# Fitting a minibinder to a MerR-type domain

How does a small protein cover a greasy patch ringed with charges? That is the problem this bacterial HTH MerR-type domain-containing protein poses. Its mostly helical site sets methionine, isoleucine and leucine among arginine, lysine and glutamate.

The target sequence is MANSKTIIHHSLFAEKEVEMDKKERQRRGLLKIGEVAKLCGVPKSTIRYYTDMGILKYVARTPGGVRLYPARETLMKMEMIKSLNKRRFTLKEIIEKLKK

The 94-residue binder starts as MSKLEKEVLKFLFDAFSEAVEDLEEAVERNASDEEAEKIIEKYANELEKFLKEKGVSEKDAKHIVEVFKESSSLYHLLLKAEHAAEEAEKEGSQ

In silico complex, binder last:
């Protein structure tokens, strides 16, 4: 009774395929994965990578299956990654000089 | 990416997500800036402790904690600005 039926029921609302037009998505502060990638200046595969790591979270999908991300939190997390990479890039240079 | 690097990133962003939730609740309650600063500092102290326990260098730990504090403080400012705009629209629309 509480198996796949429960999963299907739960996915009929905001946390799965939600029918929202572009204006509604923008009003709710939701960005498609491609919009996140464009705003951050990175490929979509990078956004998928951080999602798979659990760093970024999407909250819904469009009917076409496109992931929707909360704009404010997602963009801030990407800015944090950028800030860390400046430091990590310096560390990477040191590591490269030390690789066997 | 090394196992240590993955653990650090995961802990950092989990802490940020938790700070975001607490800051959102605080802004909705019209909590003071001092209370928001205490929220951020609580998570920053937990992050610093985690980094020290993992043996992260002092230089890298300082950088990570700075990024966390700066990002959390900026997020709080954005939440306050949005909240203030919502309040102004309610008053203007009668």
């Amino acid at each position: 009774m509480a198996n796949s039926k429960t999963i299907i029921h739960h996915s009929l609302f905001a946390e799965k395929e939600v029918e929202m037009d572009k204006k509604e998505r923008q009003r709710r502060g939701l960005l498609k994965i491609g919009e996140v990638a464009k705003l951050c200046g990175v490929p979509k595969s990078t956004i998928r990578y951080y999602t798979d790591m659990g760093i970024l979270k999407y909250v819904a999908r469009t009917p076409g299956g496109v992931r929707l991300y909360p704009a404010r939190e997602t963009l801030m997390k990407m800015e944090m990654i950028k800030s860390l990479n400046k430091r990590r890039f310096t560390l990477k240079e040191i590591i490269e000089k030390l690789k066997k | 990416m090394s196992k240590l690097e993955k653990e650090v990133l995961k802990f950092l962003f989990d802490a940020f997500s938790e700070a975001v939730e607490d800051l959102e609740e605080a802004v909705e309650r019209n909590a003071s800036d001092e209370e928001a600063e205490k929220i951020i500092e609580k998570y920053a102290n937990e992050l610093e402790k985690f980094l020290k326990e993992k043996g992260v260098s002092e230089k890298d730990a300082k950088h990570i904690v700075e990024v966390f504090k700066e990002s959390s403080s900026l997020y709080h400012l954005l939440l306050k600005a949005e909240h203030a705009a919502e309040e102004a629209e309610k008053e203007g629309s009668q």

None of these binders has been made or tested, and all structures and outcomes are computed. Each variant is compared with its parent, the best design so far, and replaces it only by doing better. Every change is in the binder.

## The nonpolar patch

How does p.Val67Ser affect binding, given that Val67 in helix 3 rests on the target's Met80, Ser83 and Leu84? It is predicted to erode binding, and no reliable complex emerges. A hydroxyl probably makes a poor substitute for valine's methyl groups on this largely nonpolar surface.

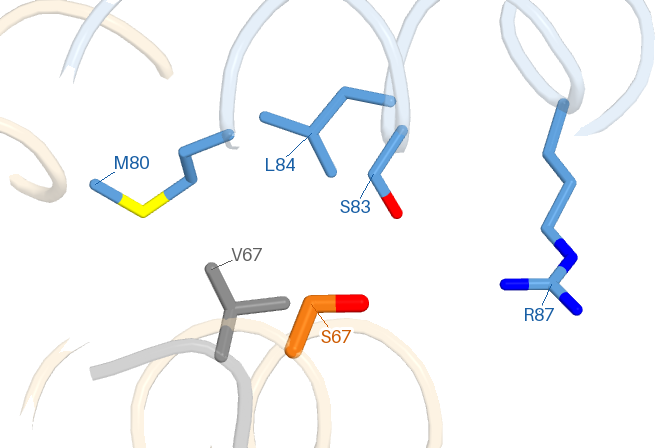
The p.Val67Ser site with target Met80, Ser83, Leu84 and Arg87; close-ups show old side chains in gray, new ones in orange and target residues in blue. These views use one predicted model apiece and draw its polar contacts as dashes; a bond that most other predictions lack is treated as absent in the text.

Do p.Met1Asp, p.Phe13Val and p.Leu74Phe make a better, worse or equivalent binder? Met1 grazes target Tyr49 and Met53, Phe13 in helix 1 covers Ile55, Lys77, Met80 and Ile81, and Leu74 in helix 3 meets Met76. The prediction is a worse binder, without a dependable pose. Valine may be too short to replace the ring, though any of the changes could contribute.

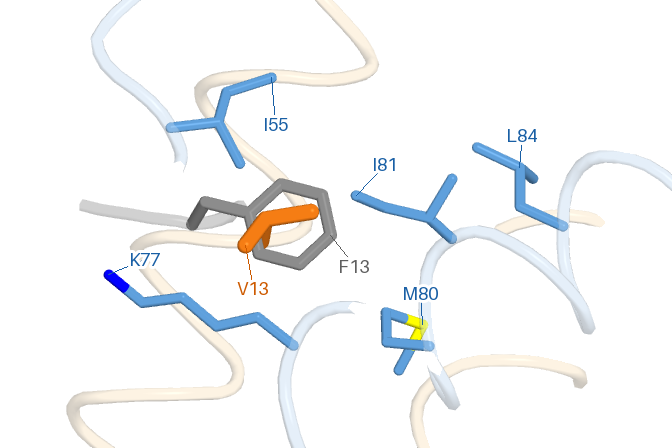
The p.Phe13Val site with target Ile55, Lys77, Met80, Ile81 and Leu84.

## The edge at Leu84 and Arg87

Are p.Ser57Pro and p.His63Phe good or bad for binding? Ser57 lies in a loop without lasting target contact, while His63 in helix 3 hydrogen-bonds to the backbone of target Ser83 and leans on Leu84 and Arg87. They are predicted to be good, and both enter the parent. Phe63 gives up the hydrogen bond but stays against Leu84 and Arg87, and Pro57 remains off the interface. A nonpolar ring may suit leucine and arginine's hydrocarbon stem, or proline may steady the loop.

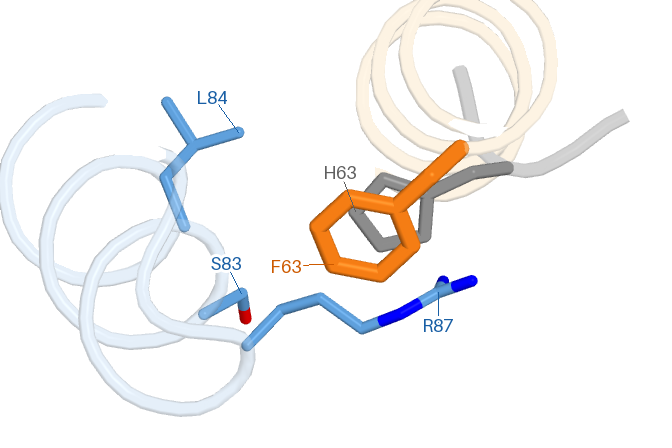
The p.His63Phe site with target Ser83, Leu84 and Arg87.

What do p.Ser2Asp, p.Asp14Gln and p.Phe63Leu do? Ser2 has no regular target partner, Asp14 brushes target Lys57, and Phe63 lies on Leu84 and Arg87. Modelled binding weakens. Asp2 reaches target Ile95, but Gln14 loses Lys57 and Leu63 only skims Arg87 and Phe89. Looser packing or the lost charge near Lys57 could be responsible.

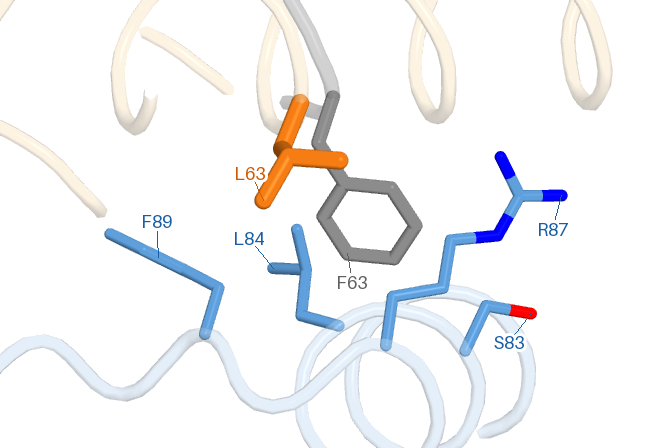
The p.Phe63Leu site with target Ser83, Leu84, Arg87 and Phe89.

How do p.Glu5Ala and p.Phe63Glu compare with the parent, where Glu5 has no lasting target contact and Phe63 covers Leu84 and Arg87? They give a worse predicted binder. Ala5 finds no partner and Glu63 hardly reaches Arg87, although the binder's Val67 now meets that arginine. The acid seems to sacrifice packing without earning a salt bridge.

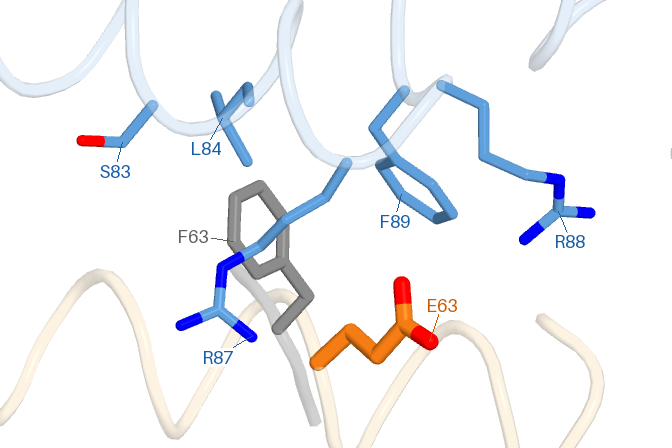
The p.Phe63Glu site with target Ser83, Leu84, Arg87, Arg88 and Phe89.

## Around Arg72, Glu73 and Met76

Do p.Val56Tyr and p.Leu74Tyr help or hurt? Val56 is a loop residue clear of the target, and Leu74 sits against target Met76. They are predicted to hurt badly, leaving no trustworthy pose. Both aromatic replacements at 74 appear in poorer variants, which suggests crowding, but Tyr56 could also disturb the binder's fold.

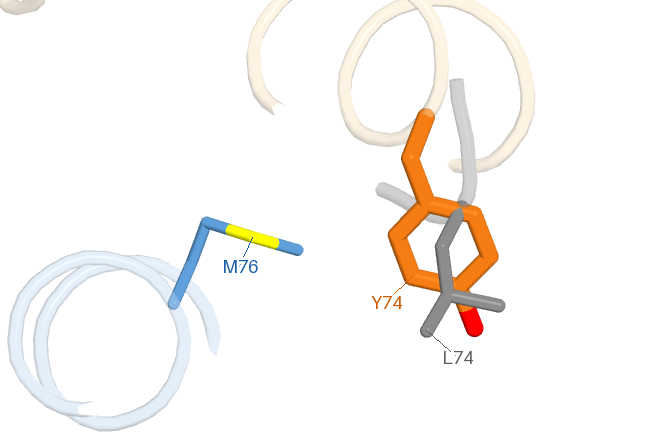
The p.Leu74Tyr site with target Met76.

What happens with p.Ser17Thr, in helix 1, where serine hydrogen-bonds to target Glu73 and Lys77? Predicted binding declines. Threonine keeps the same hydrogen bonds, so the contacts do not explain the loss. Its branched side chain may sit less comfortably in a helix.

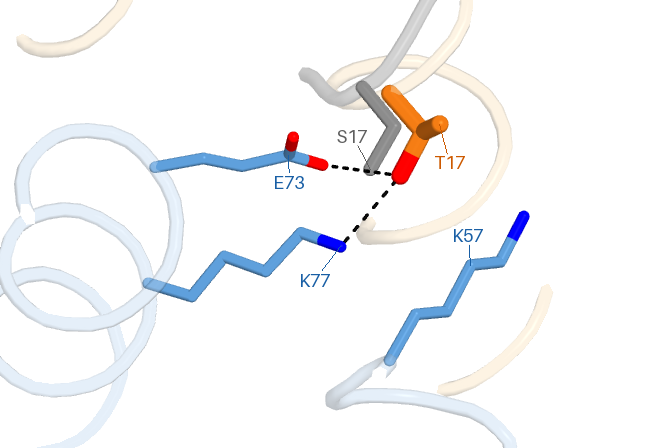
The p.Ser17Thr site with target Lys57, Glu73 and Lys77.

Is p.Ser17Thr with p.Pro57Asp and p.Tyr75Leu better, worse or equivalent? Ser17 bonds to target Glu73 and Lys77, Pro57 stands apart, and Tyr75 in helix 3 lies along Arg72, Glu73 and Met76, hydrogen-bonding to Arg72. The computed result is far worse, with no settled pose. The drop exceeds that of Thr17 alone, perhaps because leucine supplies neither tyrosine's broad face nor its hydroxyl, though Asp57 may share the cost.

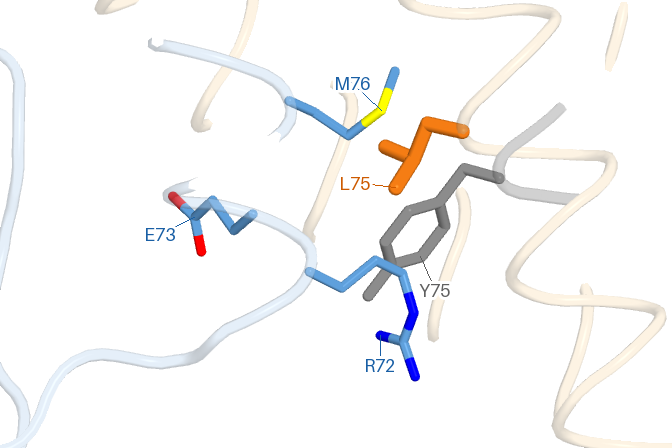
The p.Tyr75Leu site with target Arg72, Glu73 and Met76.

## Leu84 and the surface around Met80

Is p.Phe63Asp, replacing the ring on target Leu84 and Arg87, good or bad? It is bad for predicted binding. Asp63 meets target Phe89 instead. The binder's Glu5 and Asp60 reach target Lys92 and Ile94, and its Glu66 pairs with Arg87, while its Tyr75 loses Glu73. This lone change suggests that new peripheral contacts do not repay the loss of nonpolar packing at 63.

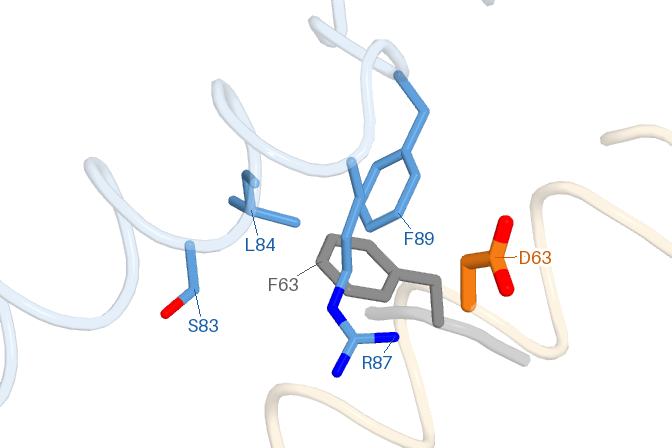
The p.Phe63Asp site with target Ser83, Leu84, Arg87 and Phe89.

How do p.Leu9Glu, p.Phe13Val and p.Ser71Thr affect binding? Leu9 in helix 1 grazes target Met53, Ile55 and Leu84, Phe13 covers Ile55, Lys77, Met80 and Ile81, and Ser71 in helix 3 meets Met76 and Met80. Predicted binding falls sharply, and the pose is uncertain. A charge beside nonpolar residues, a cavity at 13 and extra bulk at 71 are all plausible causes.

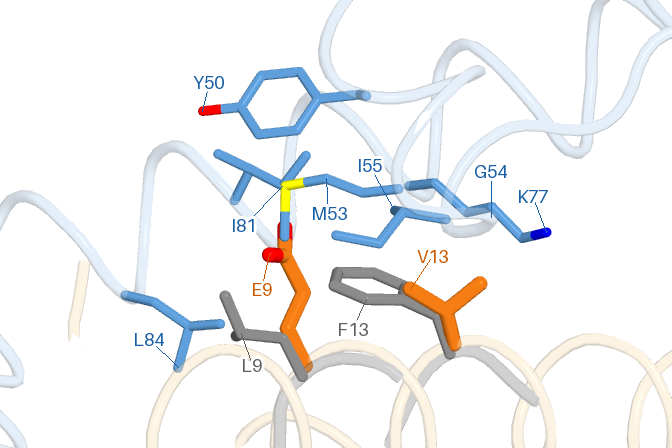
The p.Phe13Val and p.Leu9Glu sites, with the variant laid onto the parent's pose, beside target Tyr50, Met53, Gly54, Ile55, Lys77, Ile81 and Leu84.

Does p.Ser71Gly, removing the side chain against target Met76 and Met80, make a better, worse or equivalent binder? It makes a better predicted binder and becomes the parent. Gly71 only brushes the methionines, and the binder's Leu12 loosens from Met80, so added contact is not the explanation. Removing a hydroxyl from a tight, nonpolar spot may be what helps.

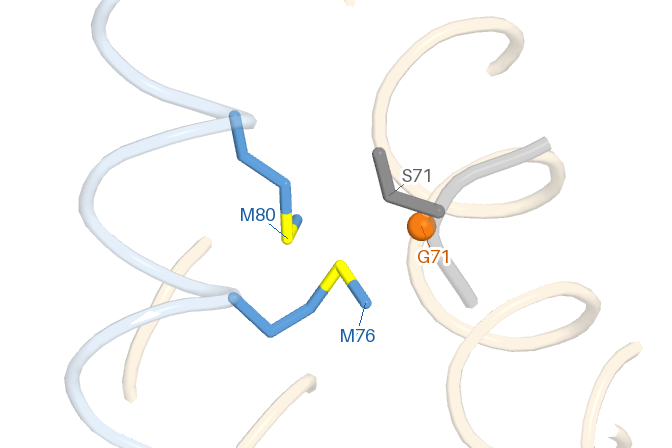
The p.Ser71Gly site with target Met76 and Met80.

## The face at Lys77

With Gly71 in place, is p.Ser17Thr good or bad at the serine that bonds to target Glu73 and Lys77? It is bad, according to the prediction. The hydrogen bonds again survive, so the apparent preference for serine holds in both parents without an explanation in the contacts.

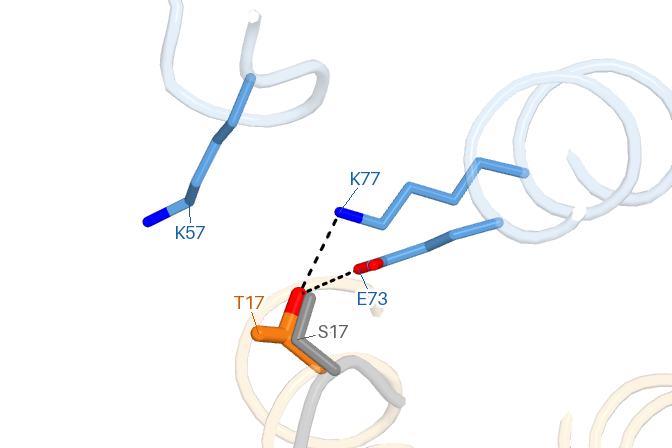
The p.Ser17Thr site with target Lys57, Glu73 and Lys77.

What do p.Phe13Tyr, p.Glu24Tyr and p.Lys42Asp do? Phe13 now touches target Ile55, Lys77, Met80, Ile81 and Leu84, Glu24 skims Arg72, and Lys42 in helix 2 is off the interface. They severely erode modelled binding, and no convincing complex forms. Tyr13 may push a hydroxyl into a nonpolar pocket, but its effect cannot be separated from the others.

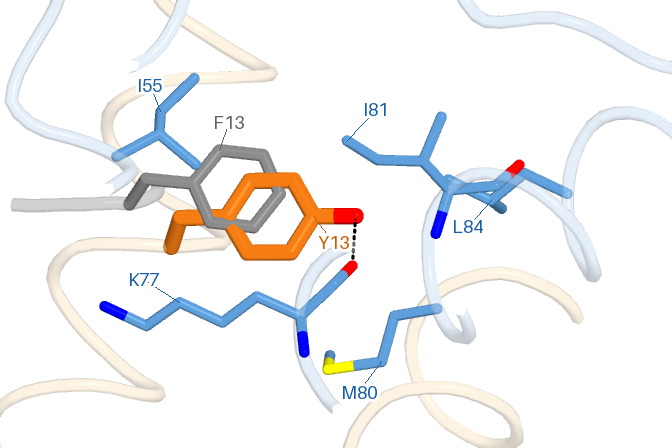
The p.Phe13Tyr site with target Ile55, Lys77, Met80, Ile81 and Leu84.

How does a variant with p.Phe16His, p.Leu79Phe and p.Glu82Ala rate? Phe16 in helix 1 lies on target Met76, Lys77 and Met80, while in helix 3 Leu79 touches Arg72 and Glu82 forms a salt bridge with it. It is a far worse predicted binder with no reliable pose. Histidine is more polar than the ring it replaces and alanine cannot pair with arginine, so both the center and the rim may suffer.

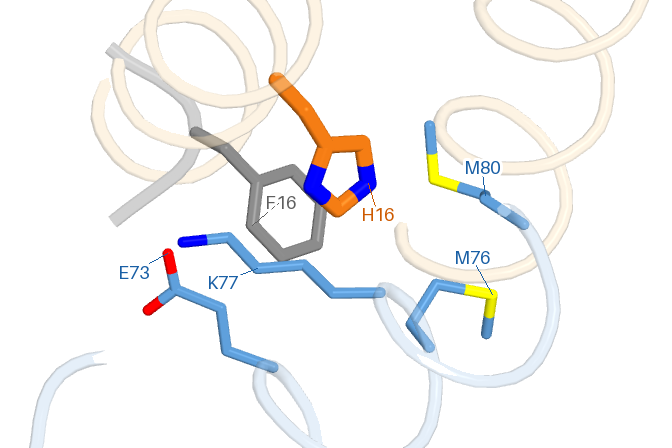
The p.Phe16His site with target Glu73, Met76, Lys77 and Met80.

## Across the site from Arg72 to Arg87

Are p.Phe63Asp, p.Gly71Ala and p.Tyr75Ala good or bad? Phe63 rests on target Leu84 and Arg87, Gly71 grazes Met76 and Met80, and Tyr75 spans Arg72, Glu73 and Met76. They are very bad for computed binding, and the pose is unresolved. Asp63 is already unfavorable alone. Losing tyrosine's ring and filling the space at 71 may add to the cost.

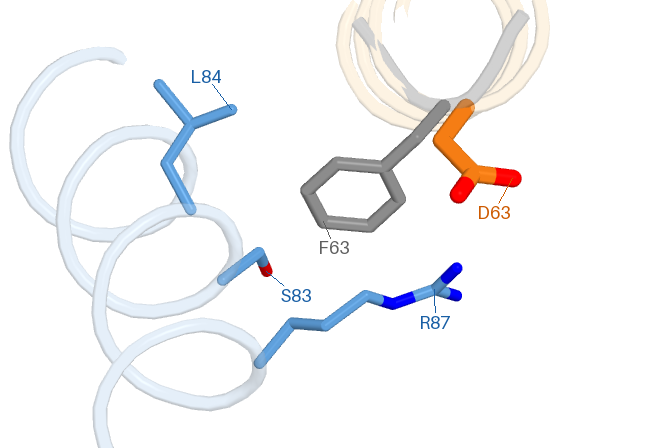
The p.Phe63Asp site, with the variant laid onto the parent's pose, beside target Ser83, Leu84 and Arg87.

How do p.Ser17Ala, p.Glu25Tyr and p.Phe63Tyr alter binding? Ser17 bonds to target Glu73 and Lys77, Glu25 has no steady partner, and Phe63 meets Leu84 and Arg87. Predicted binding drops steeply, with no credible pose. Alanine cannot make serine's side-chain hydrogen bonds, a likely cost, although neither tyrosine is tried alone.

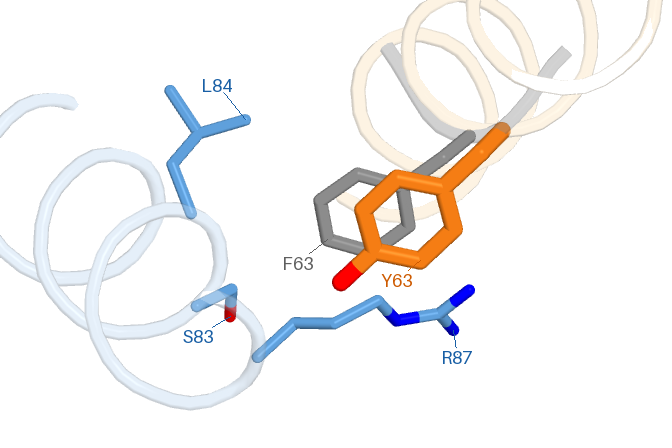
The p.Phe63Tyr site, with the variant laid onto the parent's pose, beside target Ser83, Leu84 and Arg87.

Are p.Leu12Met, p.Phe13Met and p.Phe63Ile better, worse or equivalent? Leu12 in helix 1 skims target Met80 and Leu84, Phe13 covers Ile55, Lys77, Met80, Ile81 and Leu84, and Phe63 touches Leu84 and Arg87. Together they give a better predicted binder, the new parent. Met12 settles onto Met80 and Leu84, Met13 keeps the old ring's partners except Leu84, and Ile63 retains Arg87. The binder's Leu9 gains target Ile81, its Phe16 gains Glu73, and its Glu66 forms a salt bridge with Arg87. Flexible methionines may mold to the patch, though no single change can take the credit.

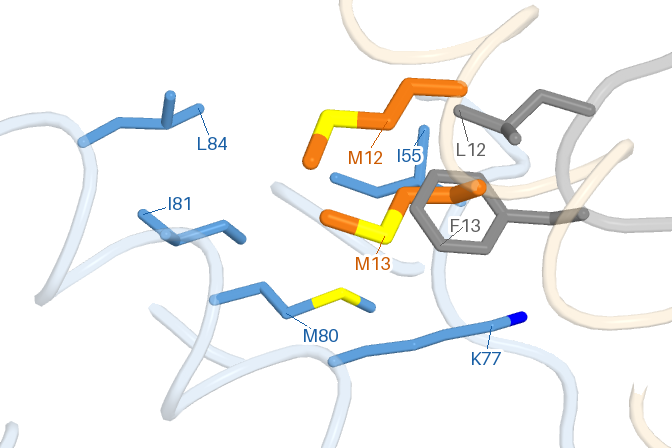
The p.Phe13Met and p.Leu12Met sites with target Ile55, Lys77, Met80, Ile81 and Leu84.

Do p.Met12Leu, p.Phe68Arg and p.Glu70Lys help or hurt? Met12 lies on target Met80 and Leu84, while in helix 3 Phe68 brushes Met80 and Glu70 pairs with Arg87. They hurt predicted binding greatly, leaving no dependable pose. Leu12 is tolerated in earlier parents, so the likelier causes are a charge near Met80 and a lysine repelling Arg87.

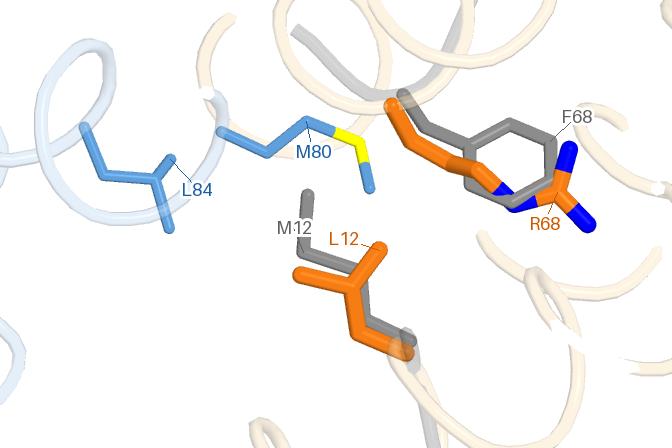
The p.Met12Leu and p.Phe68Arg sites, with the variant laid onto the parent's pose, beside target Met80 and Leu84.

## What the target wants

Which design comes out best? It carries p.Leu12Met, p.Phe13Met, p.Ser57Pro, p.His63Ile and p.Ser71Gly relative to the start. It is predicted to bind far better, and its interface is modelled with confidence.

Its sequence is MSKLEKEVLKFMMDAFSEAVEDLEEAVERNASDEEAEKIIEKYANELEKFLKEKGVPEKDAKIIVEVFKEGSSLYHLLLKAEHAAEEAEKEGSQ

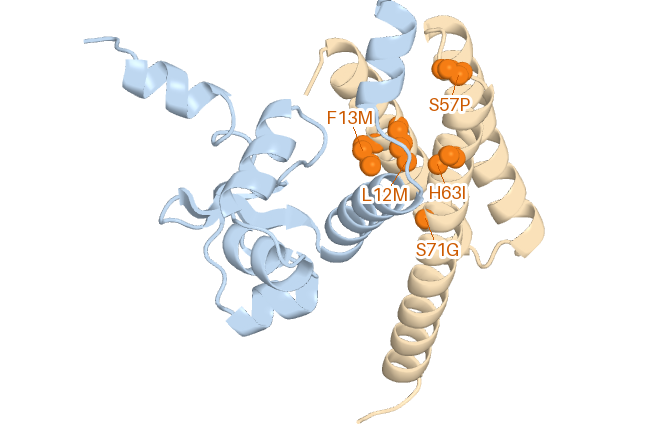
The whole final complex, with the target pale blue, the binder pale orange and side chains that differ from the start as orange spheres.

What do the predictions favor? At the center, they favor nonpolar side chains from helices 1 and 3 over target Ile55, Met76, Met80, Ile81 and Leu84. The binder's Leu9, Met12, Met13, Phe16, Ile64, Val67 and Leu74 supply these, with glycine preferred to serine at 71. Position 63 does best with phenylalanine or, alongside the methionines, isoleucine.

At the rim, they favor serine at 17 for target Glu73 and Lys77, and tyrosine at 75 along Arg72. The best design also pairs its Asp14 with target Lys57, its Glu66 and Glu70 with Arg87, and its Glu82 with Arg72.

Single changes argue against serine at 67, aspartate at 63 and threonine at 17. With less certainty, since the changes come in groups, the predictions also disfavor valine or tyrosine at 13, aromatic rings at 74, loss of the ring at 75, charges in the nonpolar center and positive charge facing Arg87.